# A helical minibinder against kinesin light chain

The target is a vertebrate kinesin light chain, part of the kinesin motor complex. Every structure here is modelled, and every verdict on binding comes from a prediction rather than a measurement.

Target sequence: MWGLTMSSKDPVIEKMSQDEIMTTTRQVVQGLDALKNDYRSVLHNLNDTLRVIEHPEEQRIVEEKSSIVARSLEMITGLGEAQVMLALTNHLNAVESEKQKQRAQVRRLGQENSWLREELAGTQQKLQRSEQQVAQLEEEKKQLEFMNHLMKLNDNQPSSTNPKEMEVTTSLSVLSPWRP

Starting binder: MMSIEEILEELKKAQKRSKKLRKKVKKFNKDPHPSIKEIIELFDELEEFAADAAVLFIILEERASSQ

Co-folded model of the target and the binder:
Amino acid sequence: MWGLTMSSKDPVIEKMSQDEIMTTTRQVVQGLDALKNDYRSVLHNLNDTLRVIEHPEEQRIVEEKSSIVARSLEMITGLGEAQVMLALTNHLNAVESEKQKQRAQVRRLGQENSWLREELAGTQQKLQRSEQQVAQLEEEKKQLEFMNHLMKLNDNQPSSTNPKEMEVTTSLSVLSPWRP
Amino acid sequence: MMSIEEILEELKKAQKRSKKLRKKVKKFNKDPHPSIKEIIELFDELEEFAADAAVLFIILEERASSQ
């Protein structure tokens, strides 16, 4: 039920396997280097045995084979160290590249967030000013309508009782064109 | 084309084979009179292991480069 097949596309599992591969590869390289050193001891100890080999052809074959083994072990230990270092470098470069991409995105989003907050604050301030202007204009309109209504009553009535004096002094010079 | 799990298994086999060969080399080093046949057989095993390790390291390099 839990799937017997593992996808190599799972980033967590792939990263854990890469770390284990790098560790095991280093251990193989270390083993090869140790084997190279033990092989040198074999060659040193064989020096006396090689001198007692009676047949020149057999001595030549052993010496030729020993040269091939020595070169093979030297080449492979050097190759293994290069491969481990390359694998580690490539892994670290990939992680650093992804980290830099994420940092750039965070920086871009941070800048956009700051601009939107400033724009929102400015828009709120303009809205507040517009609301204030609308309220002032509405109050002035009420006062003008009231005064106009009183003027029409006075014009149409020949002799009415004089009301007490009414004083209206208002200046509406600020506009706030607020809309919902 | 080996999977990551197949590569890891082969590396672990190579690690065990390296330890086994190292024990053989140390045992061989204690023999004061090895025969020519024994010498050639040991050297053949060492050469074969080096070749097999080279293949694994090439495969590892290919996968590291494709990331």

The 67-residue binder lays two helices along a helical stretch of the target. Its first helix runs from target E20 toward L46, mixing hydrophobic packing with salt bridges from K12 to target E20 and R22 to target D38. The second travels back past target K65, V69 and I76 to A87, with binder F43, F49 and F57 supplying aromatic bulk. Each mutant is built on the running best and compared with it.

## 1. V25K

Binder V25, in the first helix, rests against target L35 and D38. With lysine here the design ranks far lower, and no reliable pose emerges. Although D38 offers an opposite charge, a long, charged side chain probably fits poorly where a compact one covers a leucine.

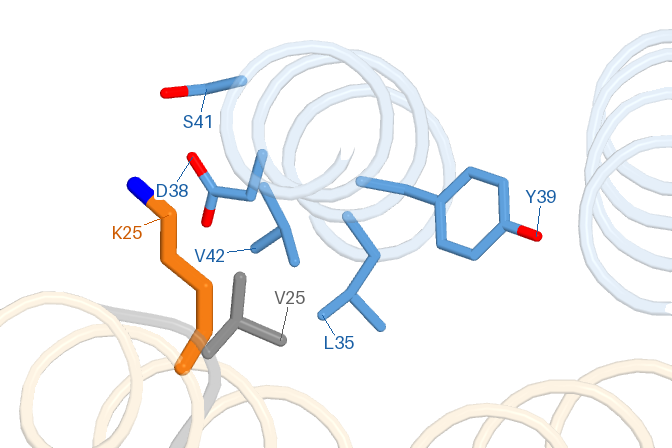
V25K beside target L35, D38 and V42, with the old side chain gray, the new one orange and target residues blue. In every panel, a dashed line is a polar contact in that particular model; some don't hold up in repeat predictions, and the text doesn't count them.

## 2. L11V, L21Q, I36E

Binder L11 contacts target I21 and T24, L21 contacts target L35, and I36 sits against target I53 and E58. The calculation strongly disfavors the triple mutant and cannot place it with confidence. Glutamine makes a greasy contact polar, and glutamate could repel target E58, but the individual costs cannot be separated.

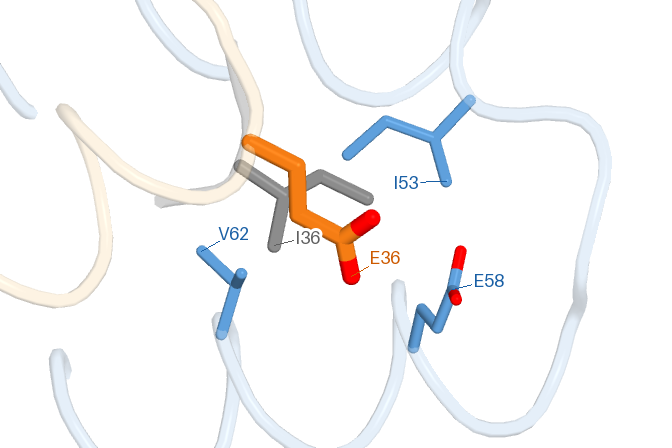
I36E with target I53, E58 and V62.

## 3. L11H, P32V

Binder L11 lies on target I21 and T24, while P32, in the loop, only grazes target T49. This pair comes out behind in the prediction. V32 is equally peripheral. H11 hydrogen-bonds to target T25 but leaves I21, and the binder's K12 salt bridge disappears. The new bond may not repay those losses, though replacing the proline could also matter.

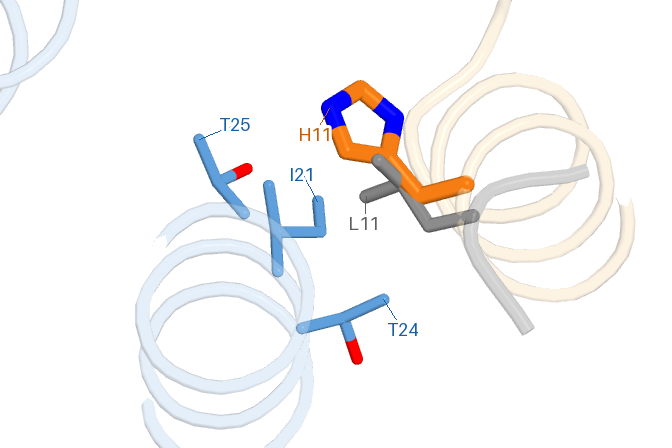
L11H with target I21, T24 and T25.

## 4. L8Q, V25P

Binder L8 leans on target E20 and I21, and V25 on target L35 and D38. The mutations are expected to reduce affinity. Q8 keeps I21 and bonds to the backbone of target S17, while P25 trades L35 for target Y39. Binder F28, N29 and A50 each lose a contact, consistent with proline disturbing the helix, although glutamine may share the blame.

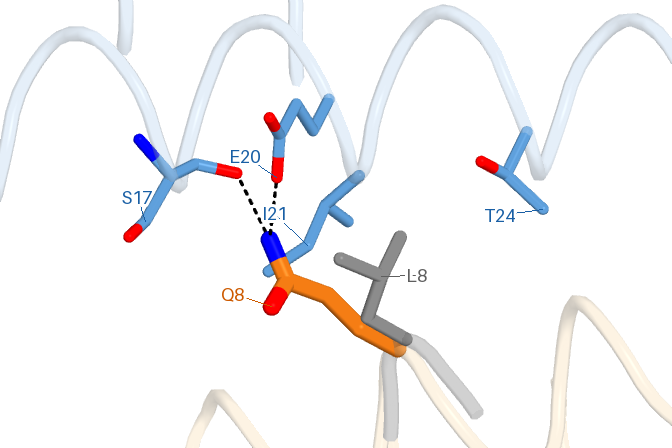
L8Q with target S17, E20, I21 and T24.

## 5. I7L

Binder I7 has no consistent partner on the target. The leucine mutant ranks higher and becomes the running best. L7 just brushes target I21, and binder I40 gains target K65, while V25 loses target L35 and the binder's E47 salt bridge lapses. These contacts hardly explain the gain; leucine's greater helix propensity may contribute.

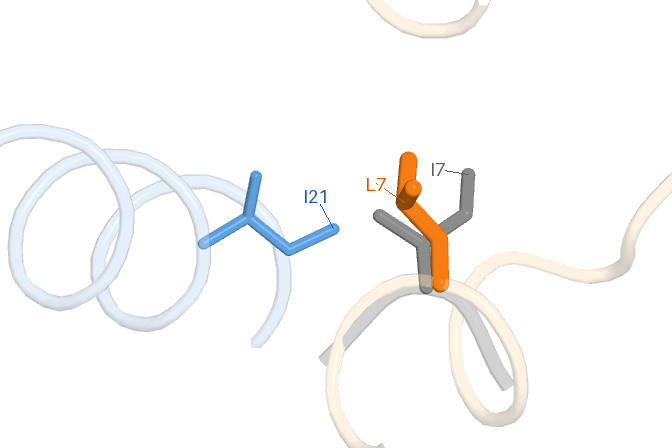
I7L next to target I21.

## 6. Q15M, R22Y, D44E

Binder Q15 meets target Q27, R22 lies over target A34 and L35 while pairing with D38, and D44 pairs with target K65. The mutant falls far behind in the prediction. All three replacements still touch the target, but both salt bridges vanish, even though glutamate keeps the charge. Losing an ion pair on each helix is a plausible cause.

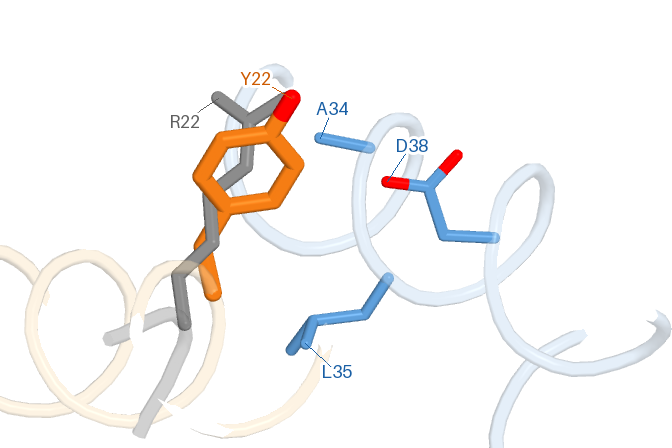
R22Y with target A34, L35 and D38.

## 7. I4Y, N29V, D44W

Binder I4 touches target I21, N29 hydrogen-bonds to target S41 and N45, and D44 pairs with target K65. Predicted affinity drops sharply. Y4 keeps I21, V29 bonds to N45 only through its backbone, and W44 finds no lasting partner. Removing the polar side chains probably matters, though none is tested alone here.

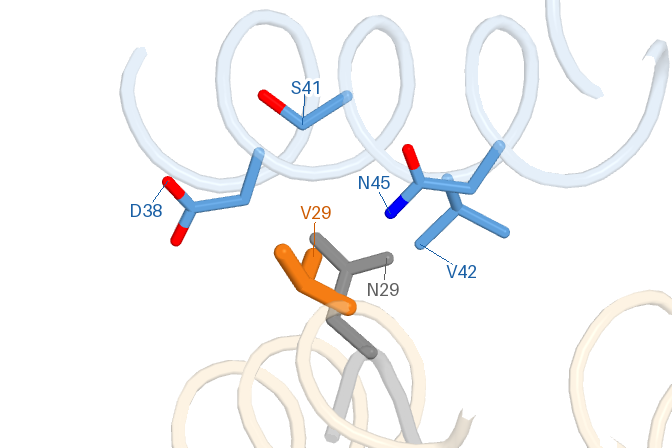
N29V with target D38, S41, V42 and N45.

## 8. N29H

Binder N29, ending the first helix, bonds to target S41 and N45 and touches V42. Histidine is disfavored by the calculation. It retains the N45 bond and the V42 contact, but merely rests against S41. Asparagine's small amide seems better shaped to serve both polar partners, which also fits the valine result.

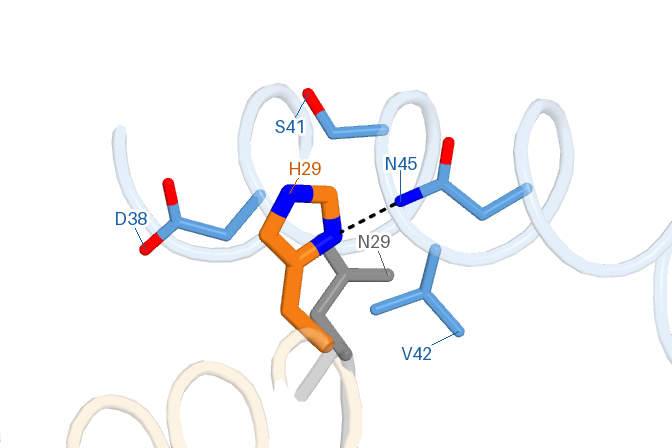
N29H with target D38, S41, V42 and N45.

## 9. K12S, S18I

Binder K12 forms a salt bridge with target E20, and S18 scarcely reaches target G31 and L35. The double mutant comes out ahead in the prediction, and both changes carry forward. S12 makes no stable contact, whereas I18 settles against target V28, G31 and L32. Glycine leaves a hollow on a helix face, and filling it with a hydrophobic side chain is the likely benefit. The binder's E47 salt bridge also returns.

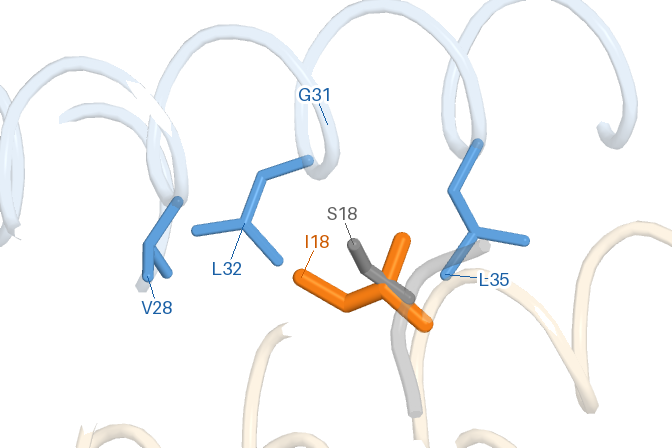
S18I with target V28, G31, L32 and L35.

## 10. S12K

Binder S12 makes no regular contact with the target. Restoring lysine leaves the ranking essentially unchanged, so serine stays. K12 skims target T24 without recovering its bridge to E20. This suggests that isoleucine 18 supplied the previous gain.

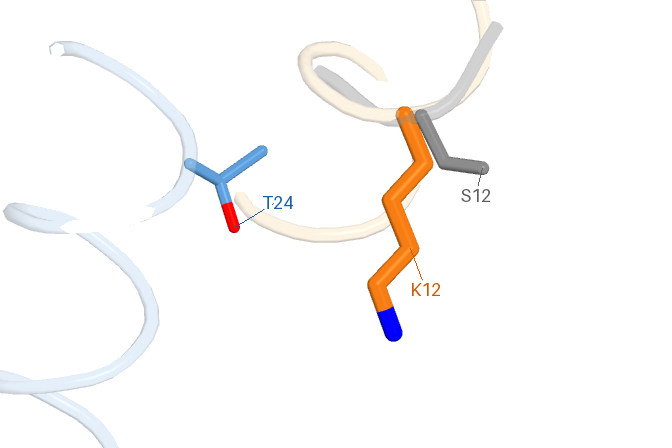
S12K next to target T24.

## 11. R22W, A50Y

Binder R22 covers target A34 and L35 and pairs with D38, while A50 sits against target S72 and I76. The calculation heavily disfavors this mutant, which has no trustworthy pose. Tryptophan cannot form the salt bridge, and tyrosine may be too large for the space alanine occupies. Either could disrupt docking.

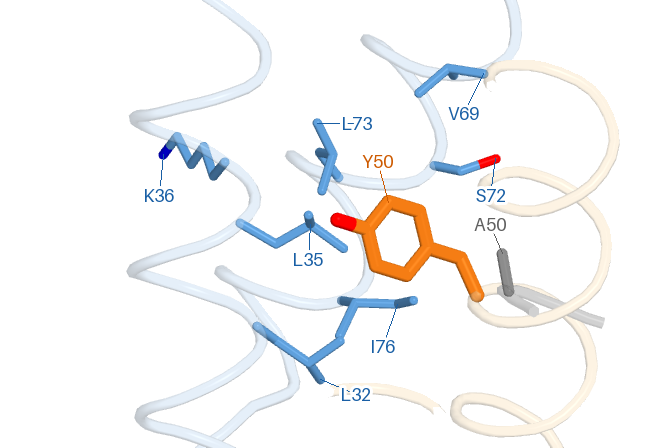
A50Y among target L32, L35, V69, S72, L73 and I76.

## 12. L11E, I18A

Binder L11 touches target T24, and I18 spans target V28, G31 and L32. The mutant ranks much lower. E11 hydrogen-bonds to target T25, but A18 no longer holds any contact, and three residues on the binder's second helix lose partners. Emptying the hollow is a likely cost, and placing a charge at position 11 may add to it.

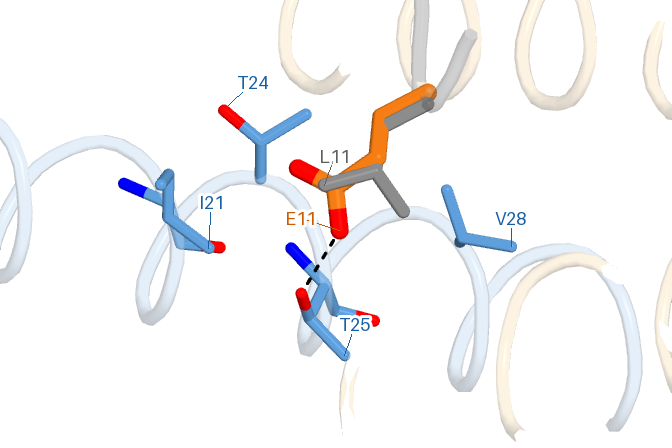
L11E with target I21, T24, T25 and V28.

## 13. L8M, R22M, K26A

Binder L8 contacts target E20 and I21, R22 pairs with target D38, and K26 also lies against D38. These mutations are expected to reduce affinity greatly. The binder shifts: M8 moves to target V28, M22 to target D38 and V42, and A26 loses touch. Removing both positive charges near D38 may free the helix to slip out of register.

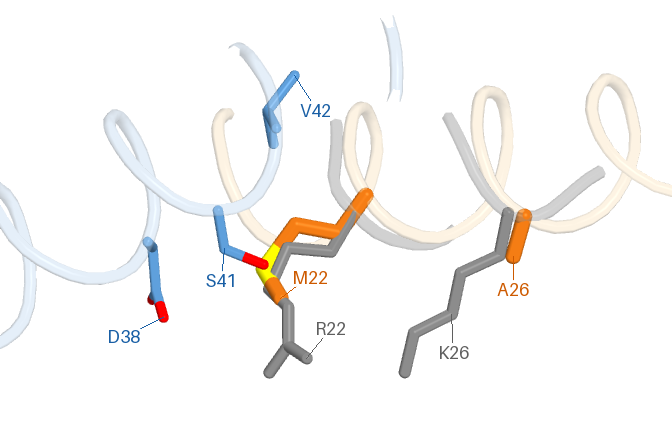
R22M and K26A near target D38, S41 and V42, with the old binder laid onto the new pose.

## 14. L60M

Binder L60, late in the second helix, rests on target Q83. Methionine ranks about level and is not kept. It holds Q83 and reaches target T25, while binder E61 loses a backbone hydrogen bond to Q83. The site seems to accept either hydrophobic side chain.

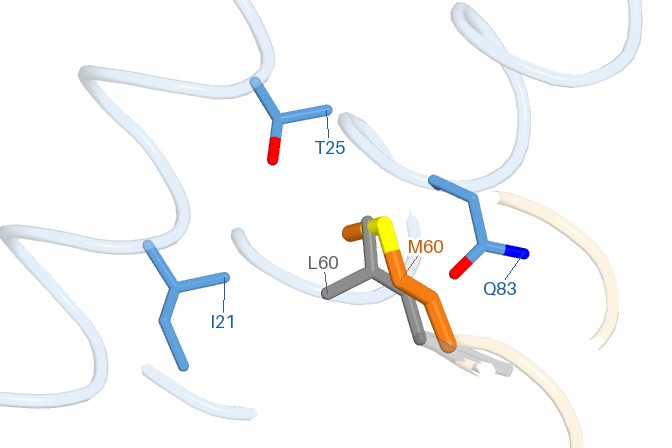
L60M with target I21, T25 and Q83.

## 15. S12K, Q15K, R63W

Binder S12 lacks a steady partner, Q15 bonds to target Q27 and touches V28, and R63 barely reaches target E14. The calculation favors the combination, which becomes the running best. K12 regains its bridge to target E20, K15 keeps the Q27 bond, and W63 lies across target L88, H91 and L92. That new aromatic contact is an attractive explanation, especially as S12K alone was neutral, but the lysines may help in this setting.

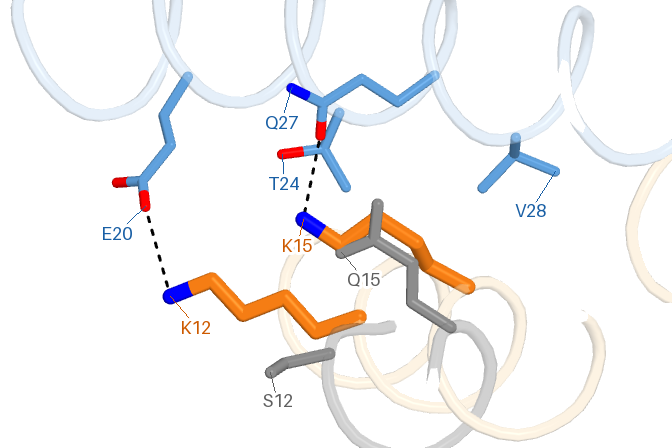
Q15K and S12K with target E20, T24, Q27 and V28.

## 16. L11V

Binder L11 now sits on target T24 and T25. Valine makes no appreciable difference to the prediction, and leucine is retained. V11 keeps both threonines, so a smaller aliphatic side chain appears sufficient. This points toward L21Q or I36E as the trouble in mutant 2, although the background has since changed.

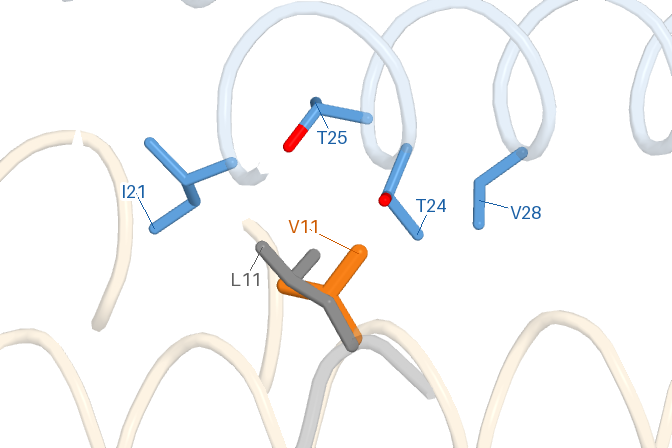
L11V with target I21, T24, T25 and V28.

## 17. L11W, L46F

Binder L11 touches target T24 and T25, and L46 touches target Y39 and V69. The pair comes out far behind in the prediction. W11 leaves the threonines for target V28. F46 adds target L35, L73 and I76, but nearby binder F49 and A50 lose contacts. The larger rings probably displace existing packing, though which does more harm is unresolved.

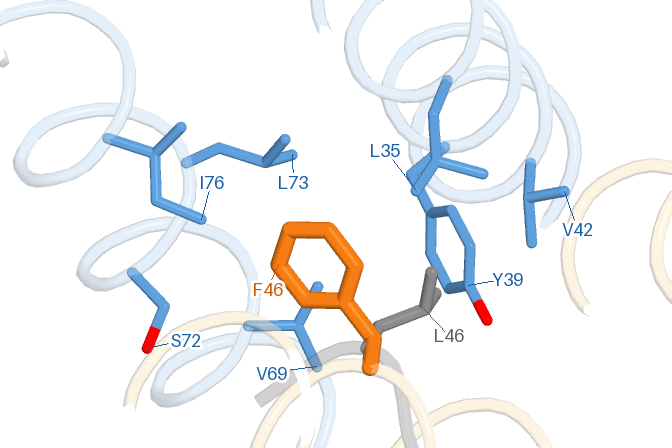
L46F among target L35, Y39, V42, V69, L73 and I76.

## The final design

Mutant 15 is the overall best. It differs from the start by I7L, Q15K, S18I and R63W, ranks far higher, and has a confidently predicted interface.

Final binder: MMSIEELLEELKKAKKRIKKLRKKVKKFNKDPHPSIKEIIELFDELEEFAADAAVLFIILEEWASSQ

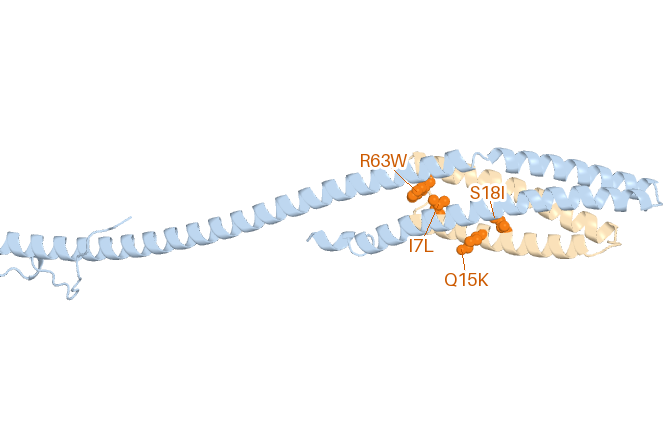
The final complex, with the target pale blue, the binder pale orange and side chains that differ from the start as orange spheres.

## What this target wants

The predictions favor a long hydrophobic seam. Binder I4, L7 and L8 gather around target I21, isoleucine 18 fills the space at target G31, and L21 covers target L35. On the second helix, F43, L46, F49 and F57 carry much of the modelled packing, and W63 extends it to target L88, H91 and L92. Position 11 accepts leucine or valine, and position 60 leucine or methionine.

Along this seam, the calculation prefers asparagine 29 for target S41 and N45. It also appears to favor arginine 22 opposite target D38 and aspartate 44 opposite target K65, though these were changed only in combinations. Position 12 is more forgiving.

The clearest substitutions to avoid are lysine at 25 and histidine at 29. Combined mutants also argue against proline within the first helix, polar residues at hydrophobic contacts, and large rings at 11, 46 or 50. Added bulk fares best in the predictions where the original residue barely reaches the target.